The starting design is an 84-residue minibinder that lays its third and fourth helices against the strands of its target, the bacterial small ribosomal subunit protein bS6.

Target sequence: MSEGGNLRKYELMVIHRPATAEDDVRSHIEEVNKAISDVGTLTTTDFWGKRRFAYEIEKVNEGFYSVFDFEGDNDLLDTLNRSLTLHDAVMRHKIVRMDEN

Starting binder sequence: PKKFKDWREMIDYIYDLIKDYIPETKRDELLSYKGLGELEGVAEAKAFLGVFLLDDDIKVSPETEAKLEDVYRQLKAALEKLEQ

Predicted complex (target, then binder):
């Protein structure tokens, strides 16, 4: 039997609040890396550090920007969406499907 | 998916889709990326578009969002090729 189901390629973008200690941001990035690798395949993680945005998000114009490239199924997406929505230091997150051609 | 002649055309395409949602200074910033080297320009355009897509307060049509995600994927592919 196939254990993989509908594996697809994704990119997750995360913005952490600028007031968050950088060590705490890096710790959370490692938690996300582990959550992905436990049940999917983490390809790369790219941490840009604190970055100014073109426009305001929640009345701030900067935050810590990170990007995760991975493969996973819908259960992984549900896990990531739930945990990131609930995390106090996460301002925004978005997952884009990368193999949608 | 949209066919682009080069990475600068991708930036023009993004501009045309989102210009009415962002202030003039941010429009100028986006267009300025065309003056960078290709690696830097593609990376900055992708990051700019990524943050635009993250903003829940901006409401674009589902058709426009699909177009933006398409060019986002193409910027990602271009960036991966440049970083090899």
């Amino acid at each position: 039997m196939s254990e993989g189901g509908n594996l697809r390629k994704y990119e997750l973008m995360v913005i952490h609040r600028p007031a968050t200690a950088e060590d705490d941001v890096r710790s959370h990035i490692e938690e996300v890396n582990k959550a992905i690798s436990d049940v999917g395949t983490l390809t790369t993680t790219d941490f840009w550090g604190k970055r100014r945005f073109a426009y305001e998000i929640e009345k701030v114009n900067e935050g810590f920007y990170s990007v995760f490239d991975f493969e996973g199924d819908n259960d992984l997406l549900d896990t990531l969406n739930r945990s990131l929505t609930l995390h106090d230091a996460v301002m925004r997150h978005k997952i884009v499907r990368m193999d949608e051609n | 998916p949209k066919k682009f002649k080069d990475w600068r055309e991708m930036i023009d395409y993004i501009y045309d889709l989102i210009k009415d949602y962002i202030p003039e200074t941010k429009r100028d910033e986006l267009l300025s990326y065309k003056g960078l080297g290709e690696l830097e320009g593609v990376a900055e355009a992708k990051a700019f578009l990524g943050v635009f897509l993250l903003d829940d307060d901006i409401k674009v049509s589902p058709e426009t969002e699909a177009k933006l995600e398409d060019v986002y994927r193409q910027l990602k592919a271009a960036l991966e090729k440049l970083e090899q």

Binder helix 3 meets target M13, I15 and W48 and forms salt bridges with target E11 and R51. Helix 4 reaches target E11 too, along with the stretch from K94 to E100. Helices 2 and 3 and nearby binder loops gather around a target loop that carries F53, A54 and Y55.

Every structure and effect on binding here is a computed estimate, plausible but never measured. Each step makes a mutation in the running best, initially the starting design, and is judged against it.

Is K46E harmful or helpful to the complex with the target? It is predicted to be very harmful. Binder K46, on helix 3, forms a salt bridge with target E11, and with glutamate there the binder can no longer be placed reliably on the target. The likely cause is that attraction has become repulsion between two carboxylates. The starting design remains the running best.

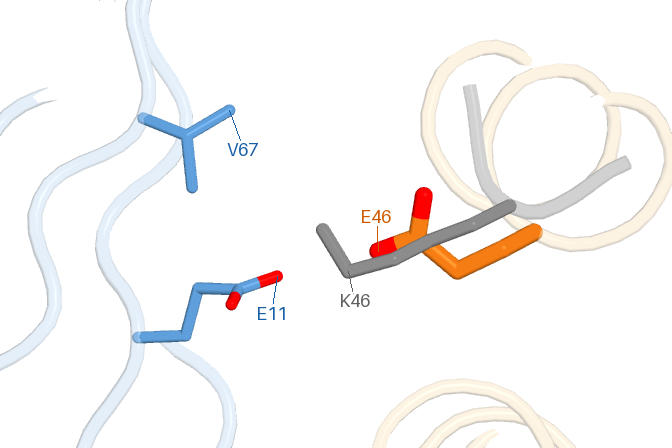
K46E beside target E11 and V67, with the old side chain in gray, the new one in orange and target residues in blue. Here and below, any dashes link polar atoms that lie close in one sampled model; only those that persist from model to model count as bonds in the text.

Does L54W confer improved recognition of the target? No, predicted recognition worsens sharply. Binder L54, at the end of helix 3, rests against target M13, I15, R92, H93 and K94. The tryptophan variant has no trustworthy docked arrangement, so its contacts cannot be read. Presumably the rigid indole is too large for the space between the helix and the target's strands. The mutation is dropped.

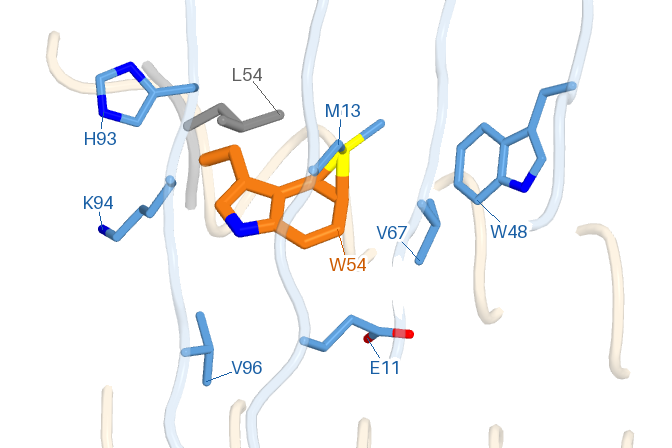
L54W among target residues including M13, W48, H93 and K94.

Is it true, as my colleague thinks, that the K26A variant should bind more poorly than the running best? No, it is predicted to bind far more strongly. Binder K26, on helix 2, lies against target A54 and hydrogen-bonds to its backbone. Alanine gives up that bond but touches both target A54 and Y55. Binder P23 also reaches Y55, while binder D55 leaves it and binder L53 loses contact with target K94. A short side chain may let this part of the binder settle more comfortably against the target loop, which would more than repay the hydrogen bond. K26A is carried forward.

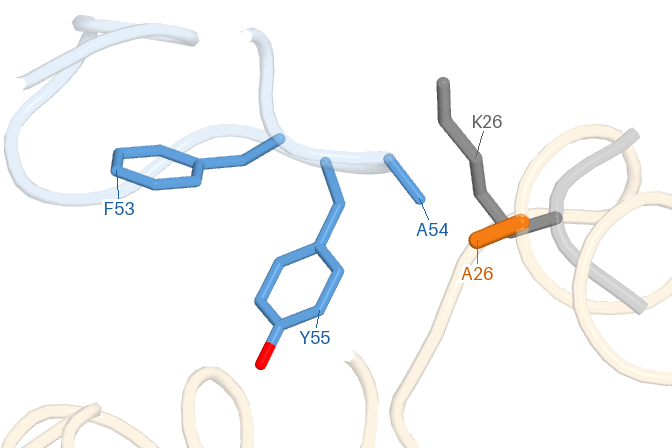
K26A next to target F53, A54 and Y55.

Is binding impaired by L39I? No, it is predicted to be preserved. Binder position 39 is on helix 3, and neither leucine nor isoleucine keeps any lasting contact with the target. Exchanging similar hydrophobic side chains outside the interface apparently matters little. The running best keeps L39.

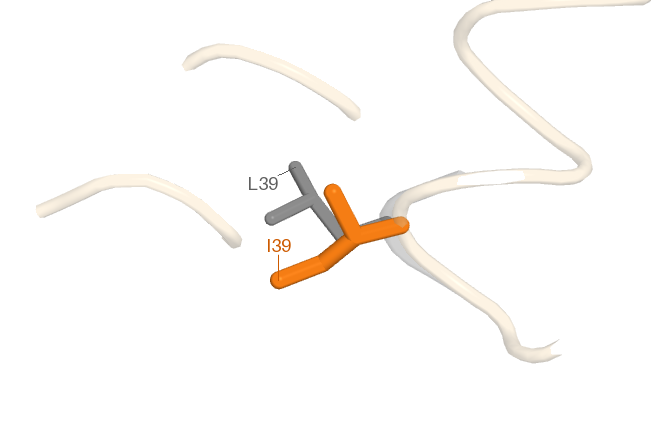
L39I, with no target residue near enough to be drawn.

Does A47D harm or help the complex? It harms the modelled complex. Binder A47, on helix 3, sits against target W48, and aspartate trades that contact for a salt bridge with target R51. A new ion pair can look attractive, but a carboxylate is costly to strip of water, and beside an aromatic surface that cost may exceed the return. The mutation is not kept.

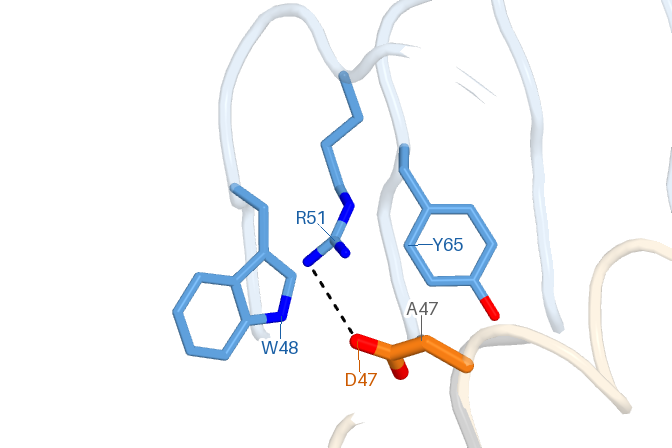
A47D near target W48, R51 and Y65.

Does A47F improve recognition of the target? Yes, computed recognition improves. Where alanine meets only target W48, phenylalanine also lies against target R51, F53 and Y65. Elsewhere, binder D55 gains a contact with target I57. Read with the previous step, this suggests a largely aromatic patch that has room for a ring and rewards nonpolar coverage more than charge pairing. The running best becomes K26A/A47F.

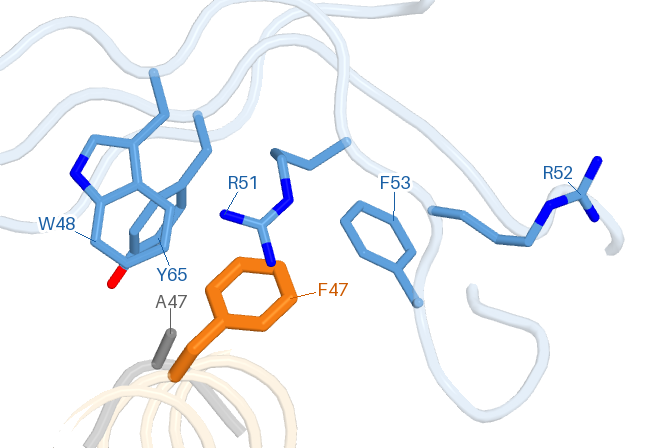
A47F with target W48, R51, R52, F53 and Y65.

My colleague expects A26W to bind more poorly than the running best. Is that so? Yes, it is predicted to bind far more poorly. Tryptophan keeps alanine's contacts with target A54 and Y55, adds target E56 and restores the hydrogen bond to the A54 backbone. Around it, binder F52 and D55 gain contact with target Y55, but binder P23 loses it, and binder D57 loses a salt bridge with target R92. The bulky ring probably disturbs how the binder is seated, however well connected it is itself. A26 stays.

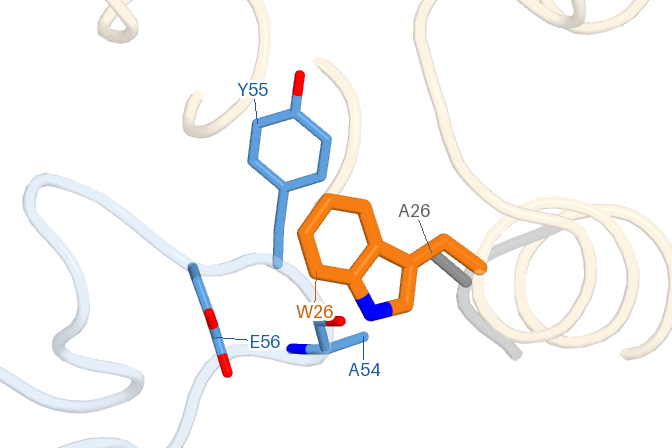
A26W against target A54, Y55 and E56.

Does E44Y impair binding? No, predicted binding is about the same. Binder E44, on helix 3, forms a salt bridge with target R51, whereas tyrosine finds no regular partner on the target. The bridge seems to contribute little, as is common when water competes for both charges. The running best is unchanged.

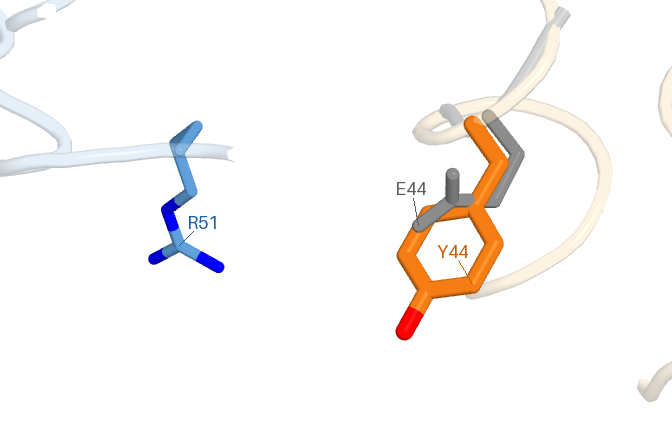
E44Y beside target R51.

Is L54A harmful or helpful to the complex? Helpful, according to the prediction. Leucine at binder position 54 presses on target M13, I15, R92, H93 and K94, while alanine leaves M13 and only grazes the others. Binder V51 also stops resting on target Y55. These thinner contacts do not explain the gain. One inference that also fits L54W is that the site is cramped, so that even leucine carries some strain. The running best becomes K26A/A47F/L54A.

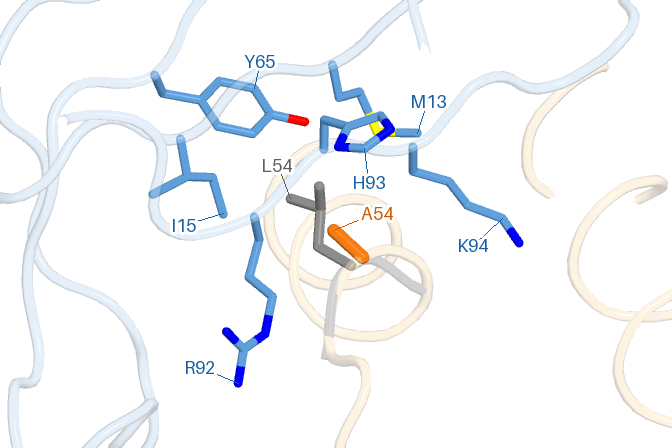
L54A facing target M13, I15, Y65, R92, H93 and K94.

Does L53K give better recognition of the target? No, modelled recognition is much worse. In the running best, binder L53 on helix 3 leans on target K94, but lysine merely brushes target K94 and V96. Binder F47 loses target W48, and the salt bridges from binder E69 to target K94 and from binder R73 to target E100 disappear. New contacts from binder F48 and V51 to the target loop at Y55 and I57 do not compensate. A positive charge beside K94, replacing a nonpolar partner for its hydrocarbon stem, plausibly shifts the whole interface. L53 is retained.

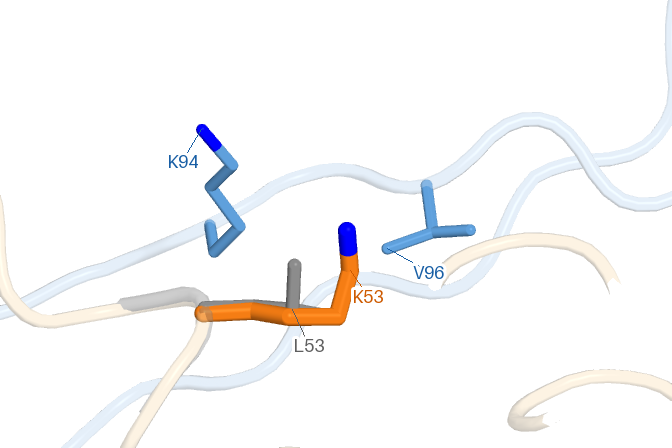
L53K near target K94 and V96.

Would you agree with my colleague that the binder's E69D variant should bind more weakly than the running best? No, predicted binding is comparable. Binder E69, on helix 4, touches target V96 and forms a salt bridge with target K94. The shorter aspartate keeps only the V96 contact. The lost bridge may be dispensable because binder E65 can also pair with K94. The running best keeps E69.

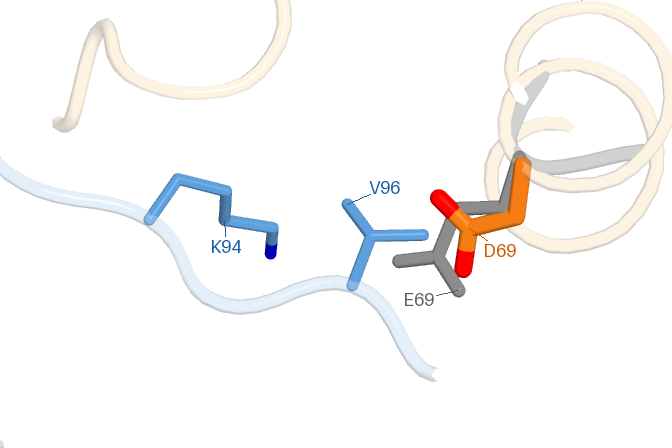
Binder mutation E69D near target K94 and V96.

Is binding impaired by R27K? No, it is expected to hold steady. Although binder R27 follows A26 on helix 2, neither it nor lysine engages the target consistently, and the positive charge is conserved. This step leaves the running best as it is.

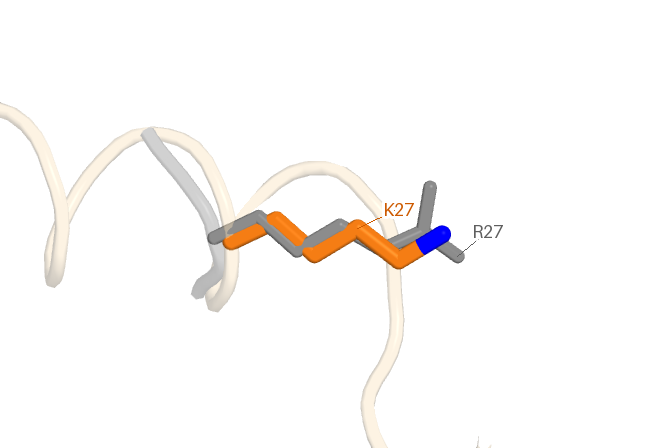
R27K, with no target residue within drawing distance.

Does E44W harm or help the complex? Neither; it is roughly neutral in the prediction. Like tyrosine, tryptophan gives up the salt bridge with target R51 and makes no persistent contact in return. This supports the reading that binder position 44 is tolerant, and that an aromatic ring adds little without a surface to lie on. E44 stays.

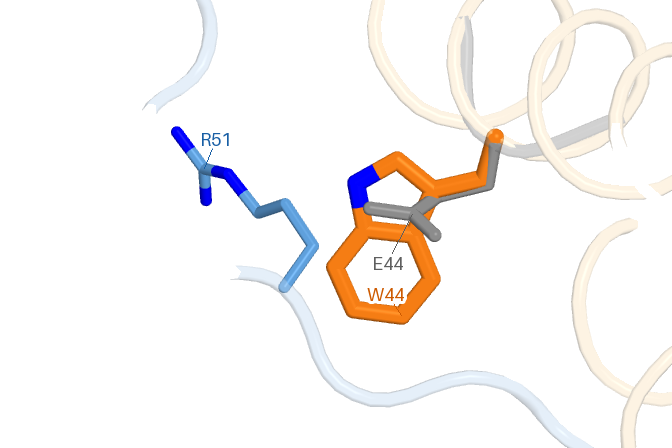
E44W beside target R51.

Does K46R confer improved recognition? No; predicted recognition is essentially unaffected. Arginine preserves the salt bridge with target E11 and adds a contact with target W48, while binder K76 no longer lies snugly against E11. Set beside K46E, this suggests that positive charge matters more here than the shape of the group carrying it. The running best keeps K46.

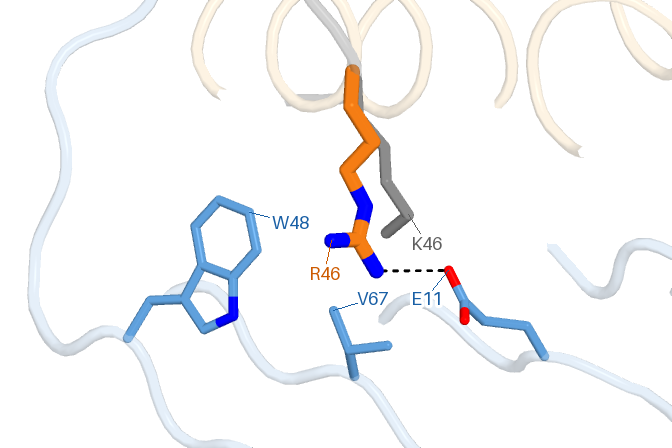
K46R with target E11, W48 and V67.

My colleague thinks A26L should bind more poorly than the running best. What is your opinion? The prediction sides with your colleague, by a wide margin. Leucine touches target A54 and Y55 just as alanine does, but binder F47 loses target W48, binder D55 loses target I57, and binder I58 loses target Y55. Lysine, tryptophan and leucine differ in chemistry, yet all fare far worse than alanine, so size is the likeliest common cause. The mutation is dropped.

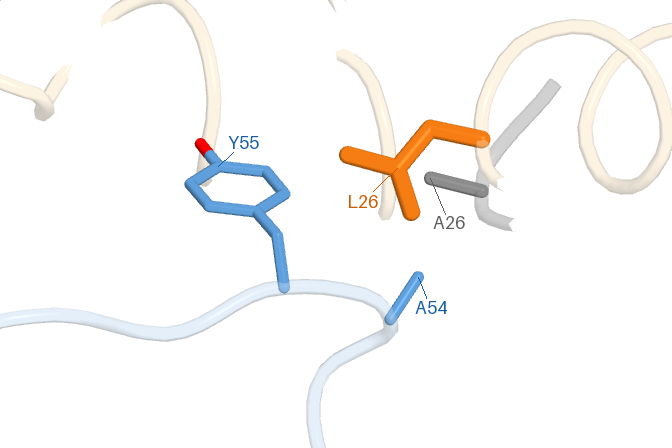
A26L against target A54 and Y55.

Is binding impaired by G50W? Yes, predicted binding is severely impaired. Binder G50, on helix 3, makes only glancing contact with target M13 and Y65, whereas tryptophan lies firmly against both. Those contacts alone do not account for the loss. Glycine probably lets the helix approach the strands closely, and a large ring may wedge them apart. G50 is retained.

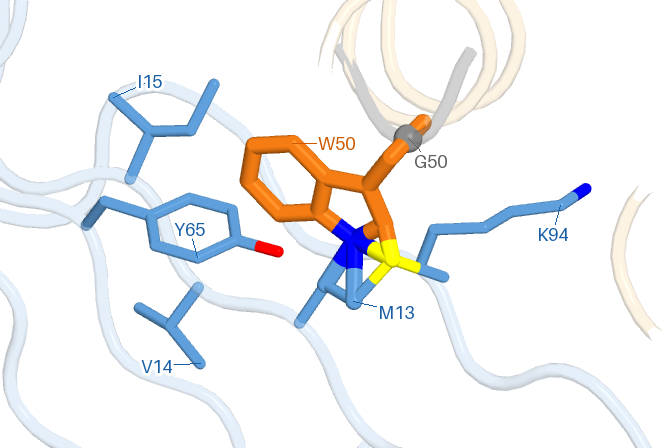
G50W among target M13, V14, I15, Y65 and K94.

The best design overall is K26A/A47F/L54A. It is predicted to bind far better than the starting design, and its interface is modelled with confidence.

Final binder sequence: PKKFKDWREMIDYIYDLIKDYIPETARDELLSYKGLGELEGVAEAKFFLGVFLADDDIKVSPETEAKLEDVYRQLKAALEKLEQ

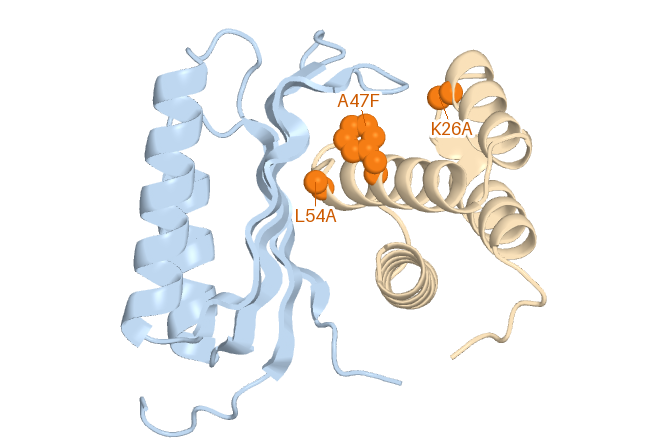
The whole final complex, with the target in pale blue, the binder in pale orange and the side chains that differ from the start as orange spheres.

Against this target, the predictions favor a binder that is bulky only where there is room. They favor an aromatic ring at binder position 47, covering target W48, R51, F53 and Y65. They favor small residues at the apparent points of close approach: alanine at 26 against the target's A54 and Y55, and glycine at 50 and alanine at 54 over its strands. Binder position 46 is best left positive, as lysine or arginine, opposite target E11, and position 53 does far better as leucine than as lysine beside target K94. Binder Y72, R73 and K76 complete the modelled interface around target E11, M98 and E100, although no step tests them.

Binder positions 27, 39, 44 and 69 tolerate the mutations tried without any predicted gain. The predictions warn against an acid at 46 or 47, a lysine at 53, and large side chains at 26, 50 or 54, even where the extra bulk brings new contacts.